The target is the energy transducer TonB from Flavobacterium.

Target sequence: MKKTVLIIFLIIANYSFSQDQSVKLSLPNPSEVIYTSNQVTFPPKFKGGKNALGAFIKRNFNVKVYKKGEILVAFIVEKDGKLSEVGVLEDAGKGTADEAIRVMNNSPKWKPGILNGNPVRVQFSITIPVSPN

Starting nanobody, numbered sequentially along the chain: QVQLVETGGGLVQAGGSLRLSCVASGGTFRIFAMGWFRQAPGKERDFVAGIIWADGSTYYQDSVKGRFTISRDNAKNTVYLQMNSLKPEDTAVYYCKALISDRSSGRFGDDVWGRGTLVTVSS

Backbone model:
């Protein structure tokens, strides 16, 4: 049986002892719930913003691209900032979906989404523009 | 095991309309995105339209913008493709695709495809 994880001020609450009135015994469902960006106080962000994300992808994307296009990638930003469930809805030709998945699976940790002061799992998507190389 | 079933294909005259449906079913799952692809004879499968499940954001291949509309019914786990002003070059087998998460651990970003539905647009 799976239990939902408390929404809590994790690190400070554990050190402070009296941080959380909703407490570990009153389990909201934070660990299995996946939010959208419009449901959270602060959405997840790649550290350094869109320009840094673009640079990371450009530096690591290594497959032949035959025509200009976009790759639509969806994933979960986990509470610890890792990405999970990385998938591609629209690819840009042979091999580009697999390469996008590989690159995103090797992403540095993101800043996680925050809801009421707590990191939460957030569903996110990006488009990756590509050009012939 | 999640399955996708497309319906709504058929023969239609140029300028006509068709509405495709794709229902996702089978087990416990969460849909992250769904979309439509098409494959004309002798060609590679091409993206047509997509929708992000959570916020309803839509994406279209340039050649169908303004003619095709993707939409969803979250309660029915169903995606639709309304195809208007159909042209002979729209003739293809149309496939539904879903990005899902299921409870079978170890399946990240799994692609699920339907079996396709044929759309024929005659002059």
């Amino acid at each position: 049986m799976k239990k939902t994880v408390l929404i809590i001020f994790l690190i400070i609450a554990n050190y402070s002892f009296s941080q959380d009135q909703s407490v570990k015994l009153s389990l909201p469902n934070p660990s299995e719930v996946i939010y959208t960006s419009n449901q959270v106080t602060f959405p997840p962000k790649f550290k350094g913003g869109k320009n840094a994300l673009g640079a990371f992808i450009k530096r690591n994307f290594n497959v032949k691209v035959y025509k200009k296009g976009e790759i639509l990638v969806a994933f979960i930003v986990e509470k610890d900032g890792k990405l999970s469930e990385v998938g591609v809805l629209e690819d840009a030709g042979k091999g580009t979906a697999d390469e996008a998945i590989r690159v995103m699976n090797n992403s540095p940790k993101w800043k996680p989404g925050i809801l009421n002061g707590n990191p939460v799992r957030v569903q996110f998507s990006i488009t990756i523009p590509v050009s012939p190389n | 095991q999640v399955q996708l079933v497309e319906t709504g294909g058929g023969l239609v005259q140029a300028g006509g309309s068709l509405r495709l449906s794709c229902v996702a079913s089978g087990g416990t799952f969460r849909i992250f995105a769904m979309g439509w692809f098409r494959q004309a004879p002798g060609k590679e499968r091409d993206f047509v339209a997509g929708i992000i499940w959570a916020d309803g954001s839509t994406y279209y291949q340039d050649s169908v913008k303004g003619r095709f509309t993707i939409s969803r019914d979250n309660a029915k786990n169903t995606v639709y493709l309304q195809m208007n002003s159909l042209k002979p070059e729209d003739t293809a087998v149309y496939y539904c695709k879903a990005l899902i998460s299921d409870r079978s651990s170890g399946r990240f970003g799994d692609d699920v495809w339907g079996r396709g539905t044929l759309v024929t647009v005659s002059s």

All structures and binding effects described here are computed, and only experiments could confirm them.

## Design 1

What happens when the binder's CDR1 loop is mutated from phenylalanine 32 to aspartate and alanine 33 to serine?

Prediction: The pair is predicted to be severely damaging. In the starting design, Phe32 rests against the target's Ile76, Glu85 and Gln123, with a backbone hydrogen bond to Gln123, while Ala33 meets target Leu89. The variant has no reliable bound structure. Losing nonpolar surface and bringing a negative charge near Glu85 could both contribute.

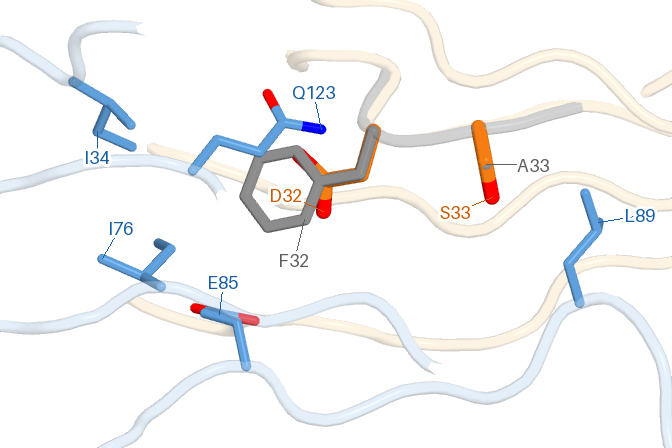
Phenylalanine 32 to aspartate and alanine 33 to serine, overlaid on the earlier pose, with old side chains gray, new ones orange and target residues, including Ile76, Glu85 and Leu89, blue. Dashes in these pictures mark polar contacts in a single prediction; the text goes by what most predictions agree on, which may be fewer bonds.

## Design 2

How does the starting design respond to mutating lysine 97 to proline in CDR3?

Prediction: Predicted affinity falls sharply. Lys97 donates a hydrogen bond to the backbone of target Val88. Proline has no donor to offer and restricts the shape of the chain, either of which might explain why the variant cannot be placed confidently on the target.

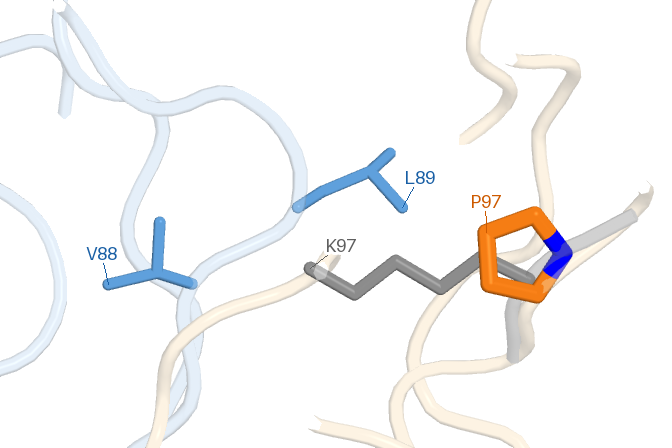
Lysine 97 to proline, overlaid on the earlier pose beside target Val88 and Leu89.

## Design 3

What follows from mutating leucine 99 to glycine, also in CDR3?

Prediction: This is predicted to be highly damaging. Leu99 lies across the target strand formed by Gly87, Val88 and Leu89. Glycine removes that hydrophobic cover and makes the loop more flexible, plausibly the reason no convincing complex emerges.

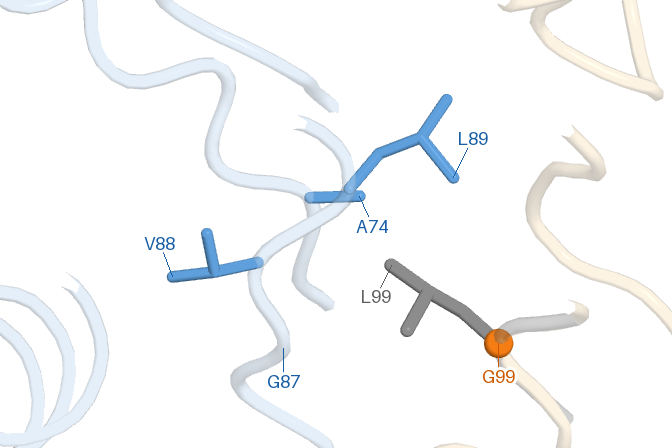
Leucine 99 to glycine, overlaid on the earlier pose near target Gly87, Val88 and Leu89.

## Design 4

What if the binder takes lysine 97 to aspartate together with glycine 109 to aspartate?

Prediction: Predicted affinity falls steeply. An aspartate side chain cannot replace the hydrogen bond from Lys97 to the target's Val88 backbone. Gly109 grazes target Glu85 and Gly87, so an acid there may also be repelled. The variant's binding arrangement is uncertain, and the two effects cannot be separated.

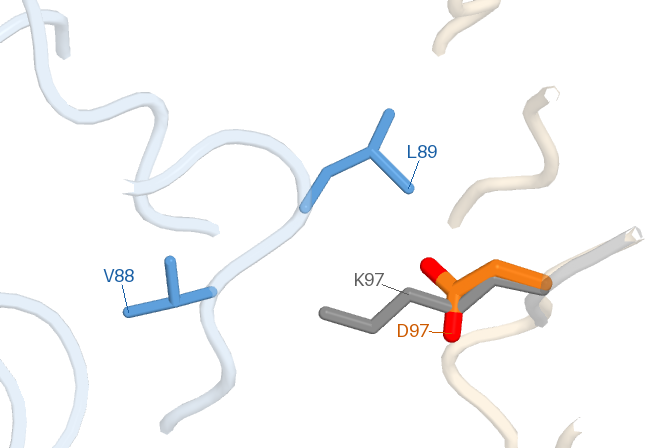
Lysine 97 to aspartate, overlaid on the earlier pose next to target Val88 and Leu89.

## Design 5

How does glycine 109 to serine fare on its own?

Prediction: It is predicted to be tolerated, with affinity about level. Where Gly109 only brushes the target, Ser109 forms a backbone hydrogen bond with target Glu85. The extra bond brings no evident benefit, so the starting sequence remains the best design so far.

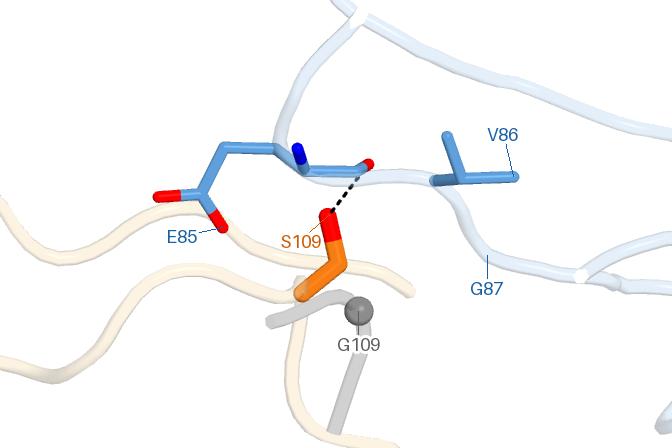
Glycine 109 to serine, with target Glu85, Val86 and Gly87.

## Design 6

What comes of pairing phenylalanine 32 to arginine in CDR1 with alanine 54 to glutamine in CDR2?

Prediction: Predicted affinity rises greatly, and both mutations are carried forward. Like the phenylalanine, Arg32 touches target Ile76 and hydrogen bonds to Gln123, but it adds a salt bridge to Glu85 and a hydrogen bond to that residue's backbone. Ala54 meets only target Thr36, whereas the longer Gln54 also reaches Ile34 and Gln123 and hydrogen bonds to the Ile34 backbone.

Elsewhere, binder Arg30 gains its own salt bridge to Glu85, while binder Ile52 and Asp55 settle against Gln123 and Thr36, respectively. Better charge pairing and new backbone bonds probably drive the gain, though neither mutation can be credited alone.

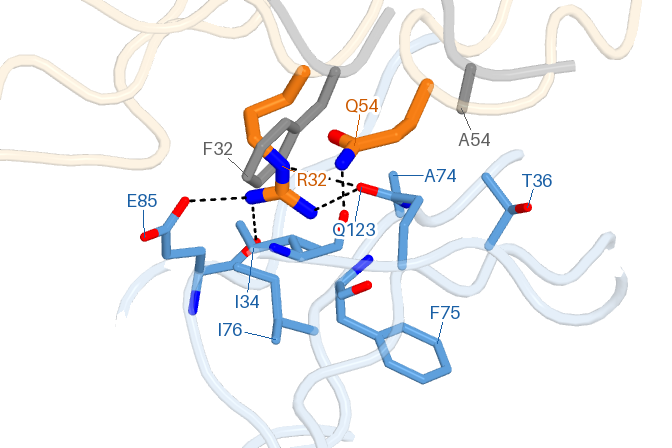
Phenylalanine 32 to arginine and alanine 54 to glutamine, with target Ile34, Thr36, Ile76, Glu85 and Gln123.

## Design 7

Starting from design 6, what do tyrosine 59 to asparagine in CDR2 and leucine 99 to phenylalanine do?

Prediction: Together they are predicted to be very damaging. Asn59 keeps the tyrosine's contact with target Leu72 but loses its hydrogen bond to Ser125. Phe99 touches target Val88 and Leu89 but no longer Gly87. The binder shifts, bringing its Ile52 against Leu89, while its Lys97 loses the packing and backbone hydrogen bond it has with Leu89 in design 6. The aromatic ring may fit this strand less well than leucine.

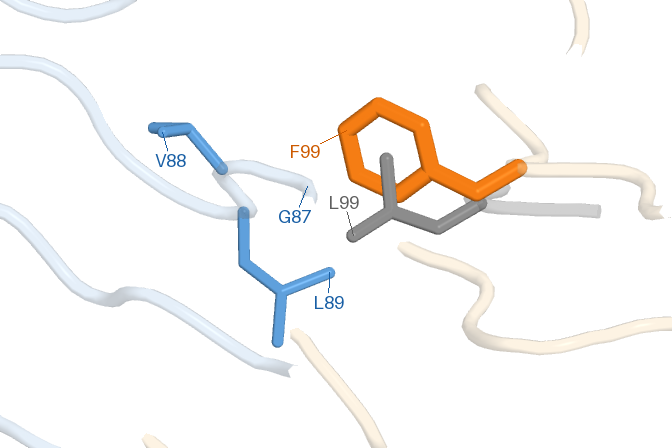
Leucine 99 to phenylalanine, with target Gly87, Val88 and Leu89.

## Design 8

What is the effect of isoleucine 52 to leucine and aspartate 55 to arginine, both in CDR2?

Prediction: Predicted affinity falls. The binder adopts a different pose, with residue 52 leaving target Gln123 and Ser125 for Gly87 and Leu89. Residue 55 leaves target Thr36 for Ile34 and Glu85, forming a salt bridge with the latter but also approaching target Arg121. Repulsion between the arginines and the loss of the earlier packing may outweigh the new bridge.

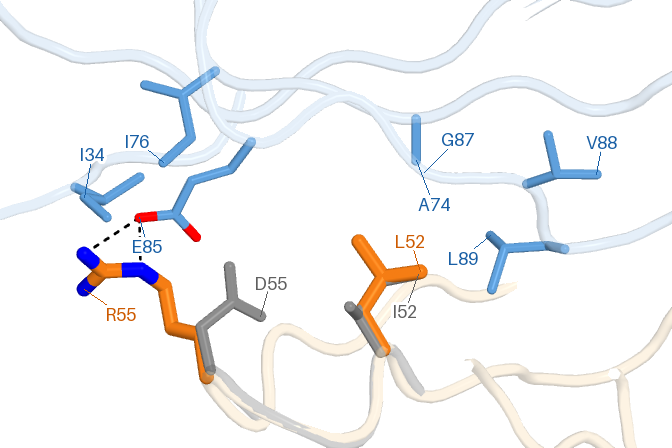
Isoleucine 52 to leucine and aspartate 55 to arginine, with the old binder overlaid on the new pose near target Ile34, Glu85, Gly87 and Leu89.

## Design 9

How does tyrosine 59 to histidine combine with leucine 99 to phenylalanine?

Prediction: A large fall in predicted affinity results. His59 still meets target Leu72 but lacks the bond to Ser125, and Phe99 retains only Gly87 of its strand contacts. Binder Lys97 again lets go of target Leu89, and binder Gln54 of Thr36. Both designs containing Phe99 also remove Tyr59, so either position could be responsible.

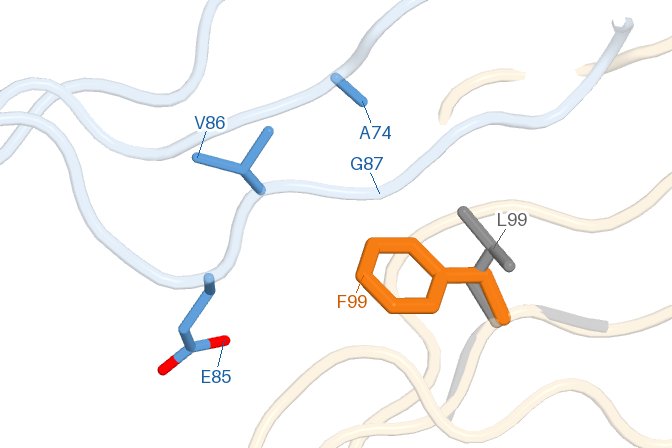
Leucine 99 to phenylalanine, with the old binder overlaid on the new pose near target Ala74, Glu85, Val86 and Gly87.

## Design 10

What happens with serine 101 to threonine and glycine 109 to asparagine in CDR3?

Prediction: The pair is predicted to be advantageous, making this the best design so far. Thr101 keeps the serine's hydrogen bond to target Glu85. Gly109 skims target Val86, while Asn109 has no consistent partner. The pose shifts and binder Ala33 parts from target Leu89, so the contacts do not explain the gain.

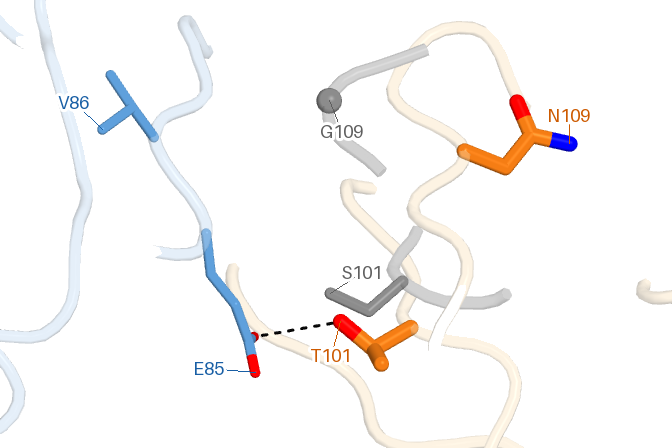
Serine 101 to threonine and glycine 109 to asparagine, with target Glu85 and Val86.

## Design 11

In design 10, what does mutating arginine 32 to isoleucine do?

Prediction: Predicted affinity falls a long way. Arg32 holds target Glu85 through packing, a salt bridge and a hydrogen bond to its backbone. Ile32 makes only glancing contact with target Ala74, Glu85 and Gln123. The shifted binder regains the contact between its Ala33 and target Leu89, apparently a poor exchange for arginine's reach and charge.

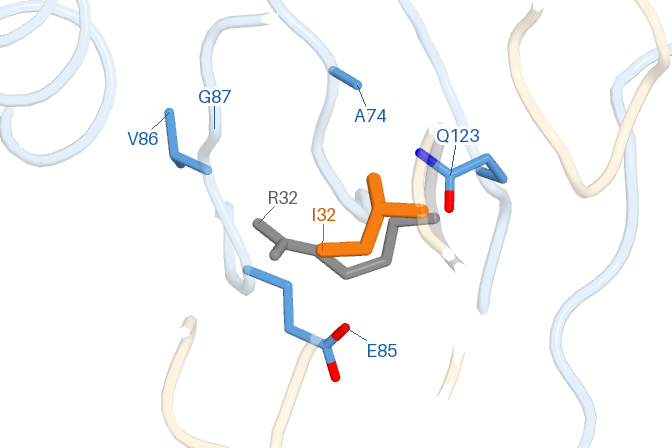
Arginine 32 to isoleucine, with target Ala74, Glu85 and Gln123.

## Design 12

What if the binder reverts from threonine 101 to serine?

Prediction: The reversal is predicted to be tolerated, with little change, and design 10 stays the best so far. The pose shifts, and Ser101 only grazes target Glu85 where Thr101 forms a hydrogen bond. That bond therefore seems dispensable. Because this variant still carries Asn109, the gain in design 10 may owe more to that residue, perhaps through loop shape.

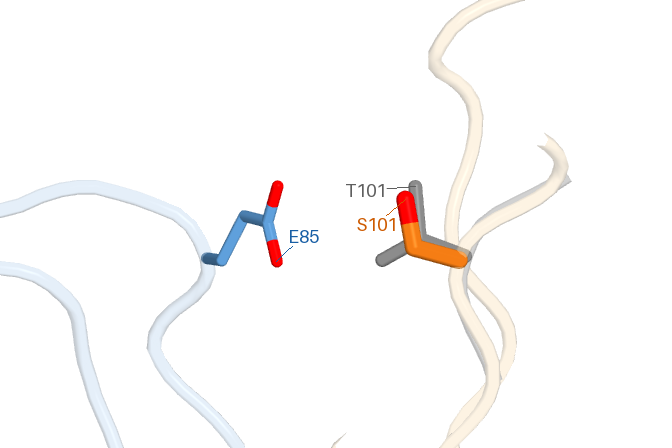
Threonine 101 to serine, beside target Glu85.

## Design 13

How does the binder respond to glutamine 54 to serine?

Prediction: The mutation is predicted to be damaging. In a shifted pose, Ser54 still touches target Gln123 but gives up the contact with Thr36 and the hydrogen bond to the Ile34 backbone. Serine is polar too, so the missing property is probably glutamine's length.

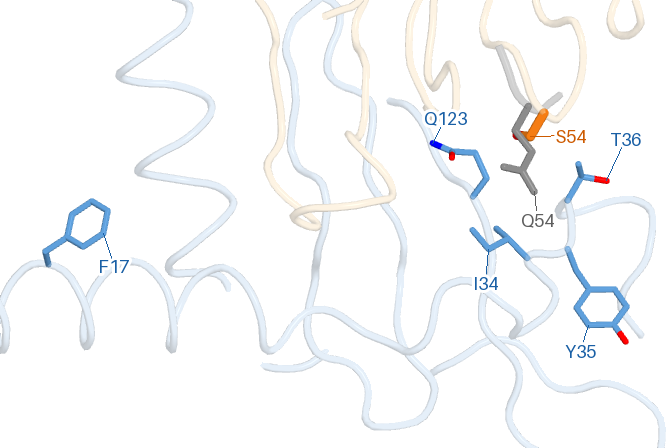
Glutamine 54 to serine, with target Ile34, Thr36 and Gln123.

## Design 14

What results from arginine 30 to isoleucine plus arginine 32 to phenylalanine in CDR1?

Prediction: Predicted affinity falls drastically. Both arginines form salt bridges with target Glu85, which neither nonpolar replacement can do, and no dependable bound structure emerges. Phe32 is compatible with a modelled complex in the starting design, where Arg30 is present, so removing both charges may be especially costly.

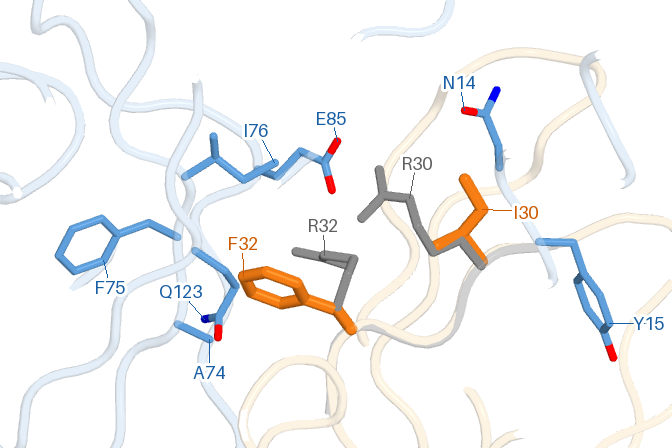
Arginine 30 to isoleucine and arginine 32 to phenylalanine, overlaid on the earlier pose near target Ile76, Glu85 and Gln123.

## Design 15

What does arginine 30 to lysine do by itself?

Prediction: It is predicted to be damaging. Lys30 loses the salt bridge to target Glu85 and finds no lasting substitute. As the binder shifts, its Arg32 loses the bond to the Glu85 backbone and its Lys97 disengages from target Leu89, although its Phe108 gains contact with Val86 and Gly87. Charge alone seems insufficient here, perhaps because arginine's broad guanidinium group engages a carboxylate more readily.

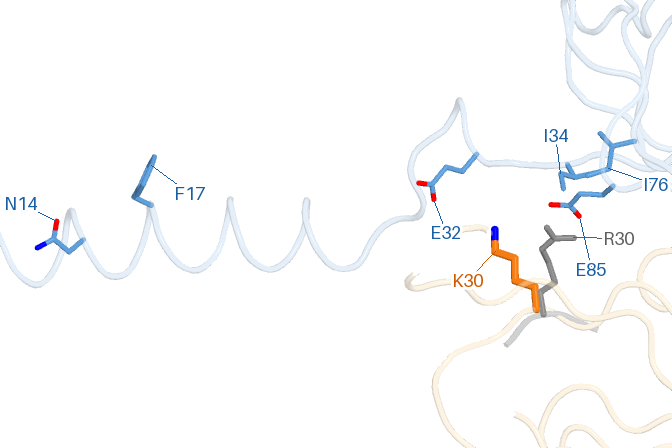
Arginine 30 to lysine, with target Glu32, Ile34 and Glu85.

## Design 16

What if arginine 30 to lysine comes with phenylalanine 108 to leucine in CDR3?

Prediction: Predicted affinity holds about level with design 10, which remains the best so far. Lys30 again lacks the salt bridge, merely brushing target Glu32, and binder Arg32 again loses its bond to the Glu85 backbone. However, Leu108 touches target Val86 as well as Glu85, and binder Asp110 gains contact with Gly87 and a hydrogen bond to the Val88 backbone. Comparison with design 15 suggests that Leu108 offsets the cost of Lys30, possibly by letting CDR3 sit closer.

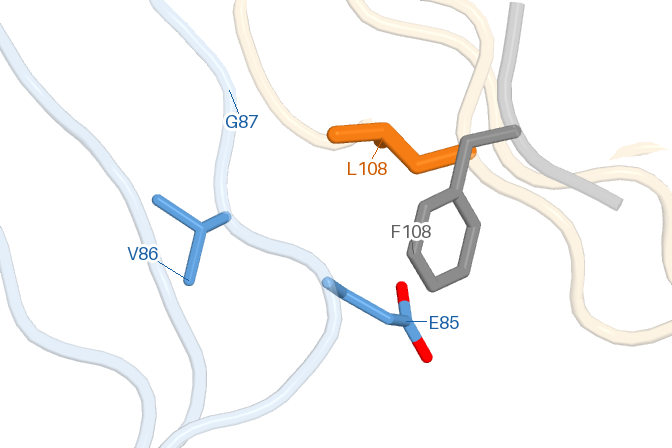
Phenylalanine 108 to leucine, with target Glu85, Val86 and Gly87.

## Design 17

With Arg30 in place, how does phenylalanine 108 to isoleucine fare?

Prediction: Predicted affinity rises over design 10, and the mutation is kept. Ile108 lies against target Glu85 just as Phe108 does, so the contacts give no clear reason. A smaller aliphatic side chain may fit better than a ring, which would agree with the effect of leucine in design 16.

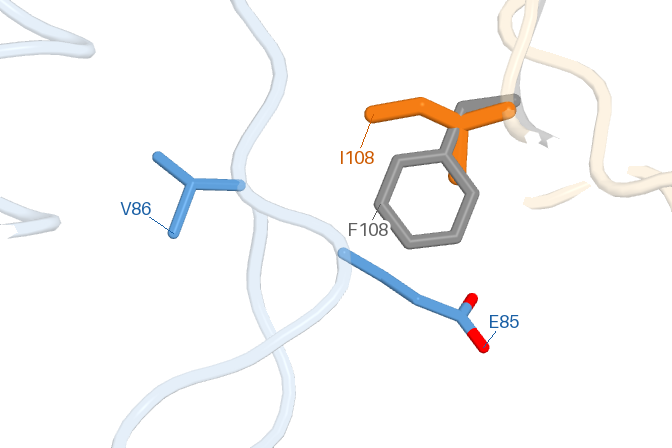
Phenylalanine 108 to isoleucine, with target Glu85 and Val86.

## Design 18

What do isoleucine 52 to asparagine and aspartate 110 to glutamate do to design 17?

Prediction: They are predicted to be strongly damaging. Ile52 sits against target Gln123 and Ser125, while Asp110 lightly touches target Val86, Gly87 and Val88. Asparagine sacrifices nonpolar packing, and the longer glutamate might crowd the strand. With two mutations and no trustworthy pose, both explanations remain tentative.

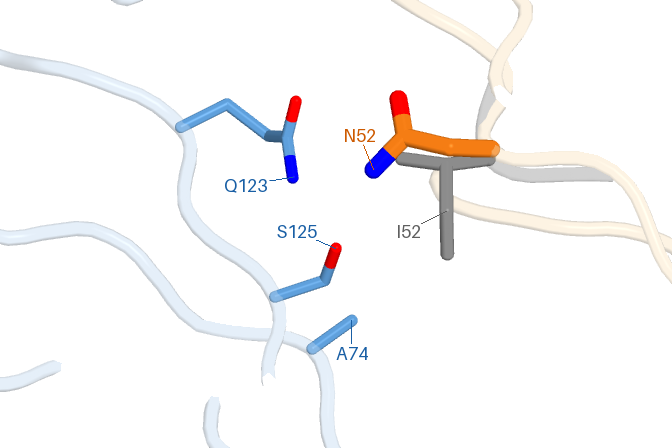
Isoleucine 52 to asparagine, overlaid on the earlier pose near target Ala74, Gln123 and Ser125.

## What the predictions favor

Design 17 is the best overall, with a confidently modelled interface and much higher predicted affinity than the start. It carries phenylalanine 32 to arginine, alanine 54 to glutamine, serine 101 to threonine, phenylalanine 108 to isoleucine and glycine 109 to asparagine.

Final sequence: QVQLVETGGGLVQAGGSLRLSCVASGGTFRIRAMGWFRQAPGKERDFVAGIIWQDGSTYYQDSVKGRFTISRDNAKNTVYLQMNSLKPEDTAVYYCKALITDRSSGRINDDVWGRGTLVTVSS

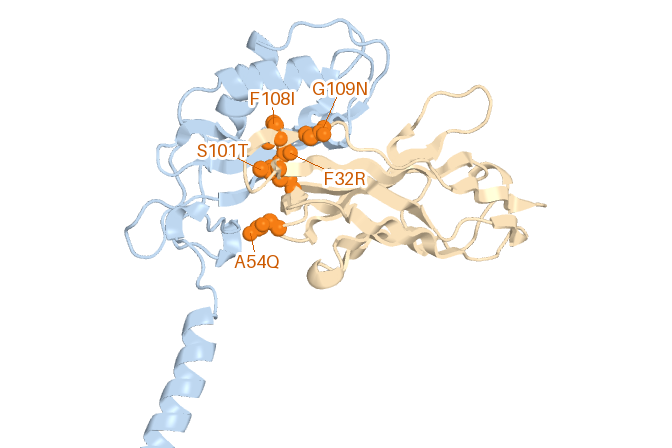
The whole final complex, with the target pale blue, the binder pale orange and side chains that differ from the start as orange spheres.

The predictions favor a binder that surrounds target Glu85, with arginines at positions 30 and 32 supplying salt bridges and an aliphatic residue such as isoleucine at 108 packing alongside. On the neighboring target strand, Gly87 to Leu89, they favor Lys97 as a donor to the backbone and Leu99 as hydrophobic cover. In CDR2, they favor a long polar Gln54 reaching the target's Ile34 backbone. Nonpolar Ile52 against target Gln123 and Ser125, and Tyr59 spanning target Leu72, Ser125 and Thr127, also appear worth keeping, although each is only mutated as part of a pair.

There is more freedom at binder position 101, which accepts serine or threonine, and at 109, which accepts glycine, serine or asparagine, the last possibly preferred. The predictions disfavor nonpolar replacements for the CDR1 arginines, proline at 97, and shortening residue 54 or 99. On the less direct evidence of paired mutations, they also argue against aspartate at 32, 97 or 109 and an aromatic ring at 99.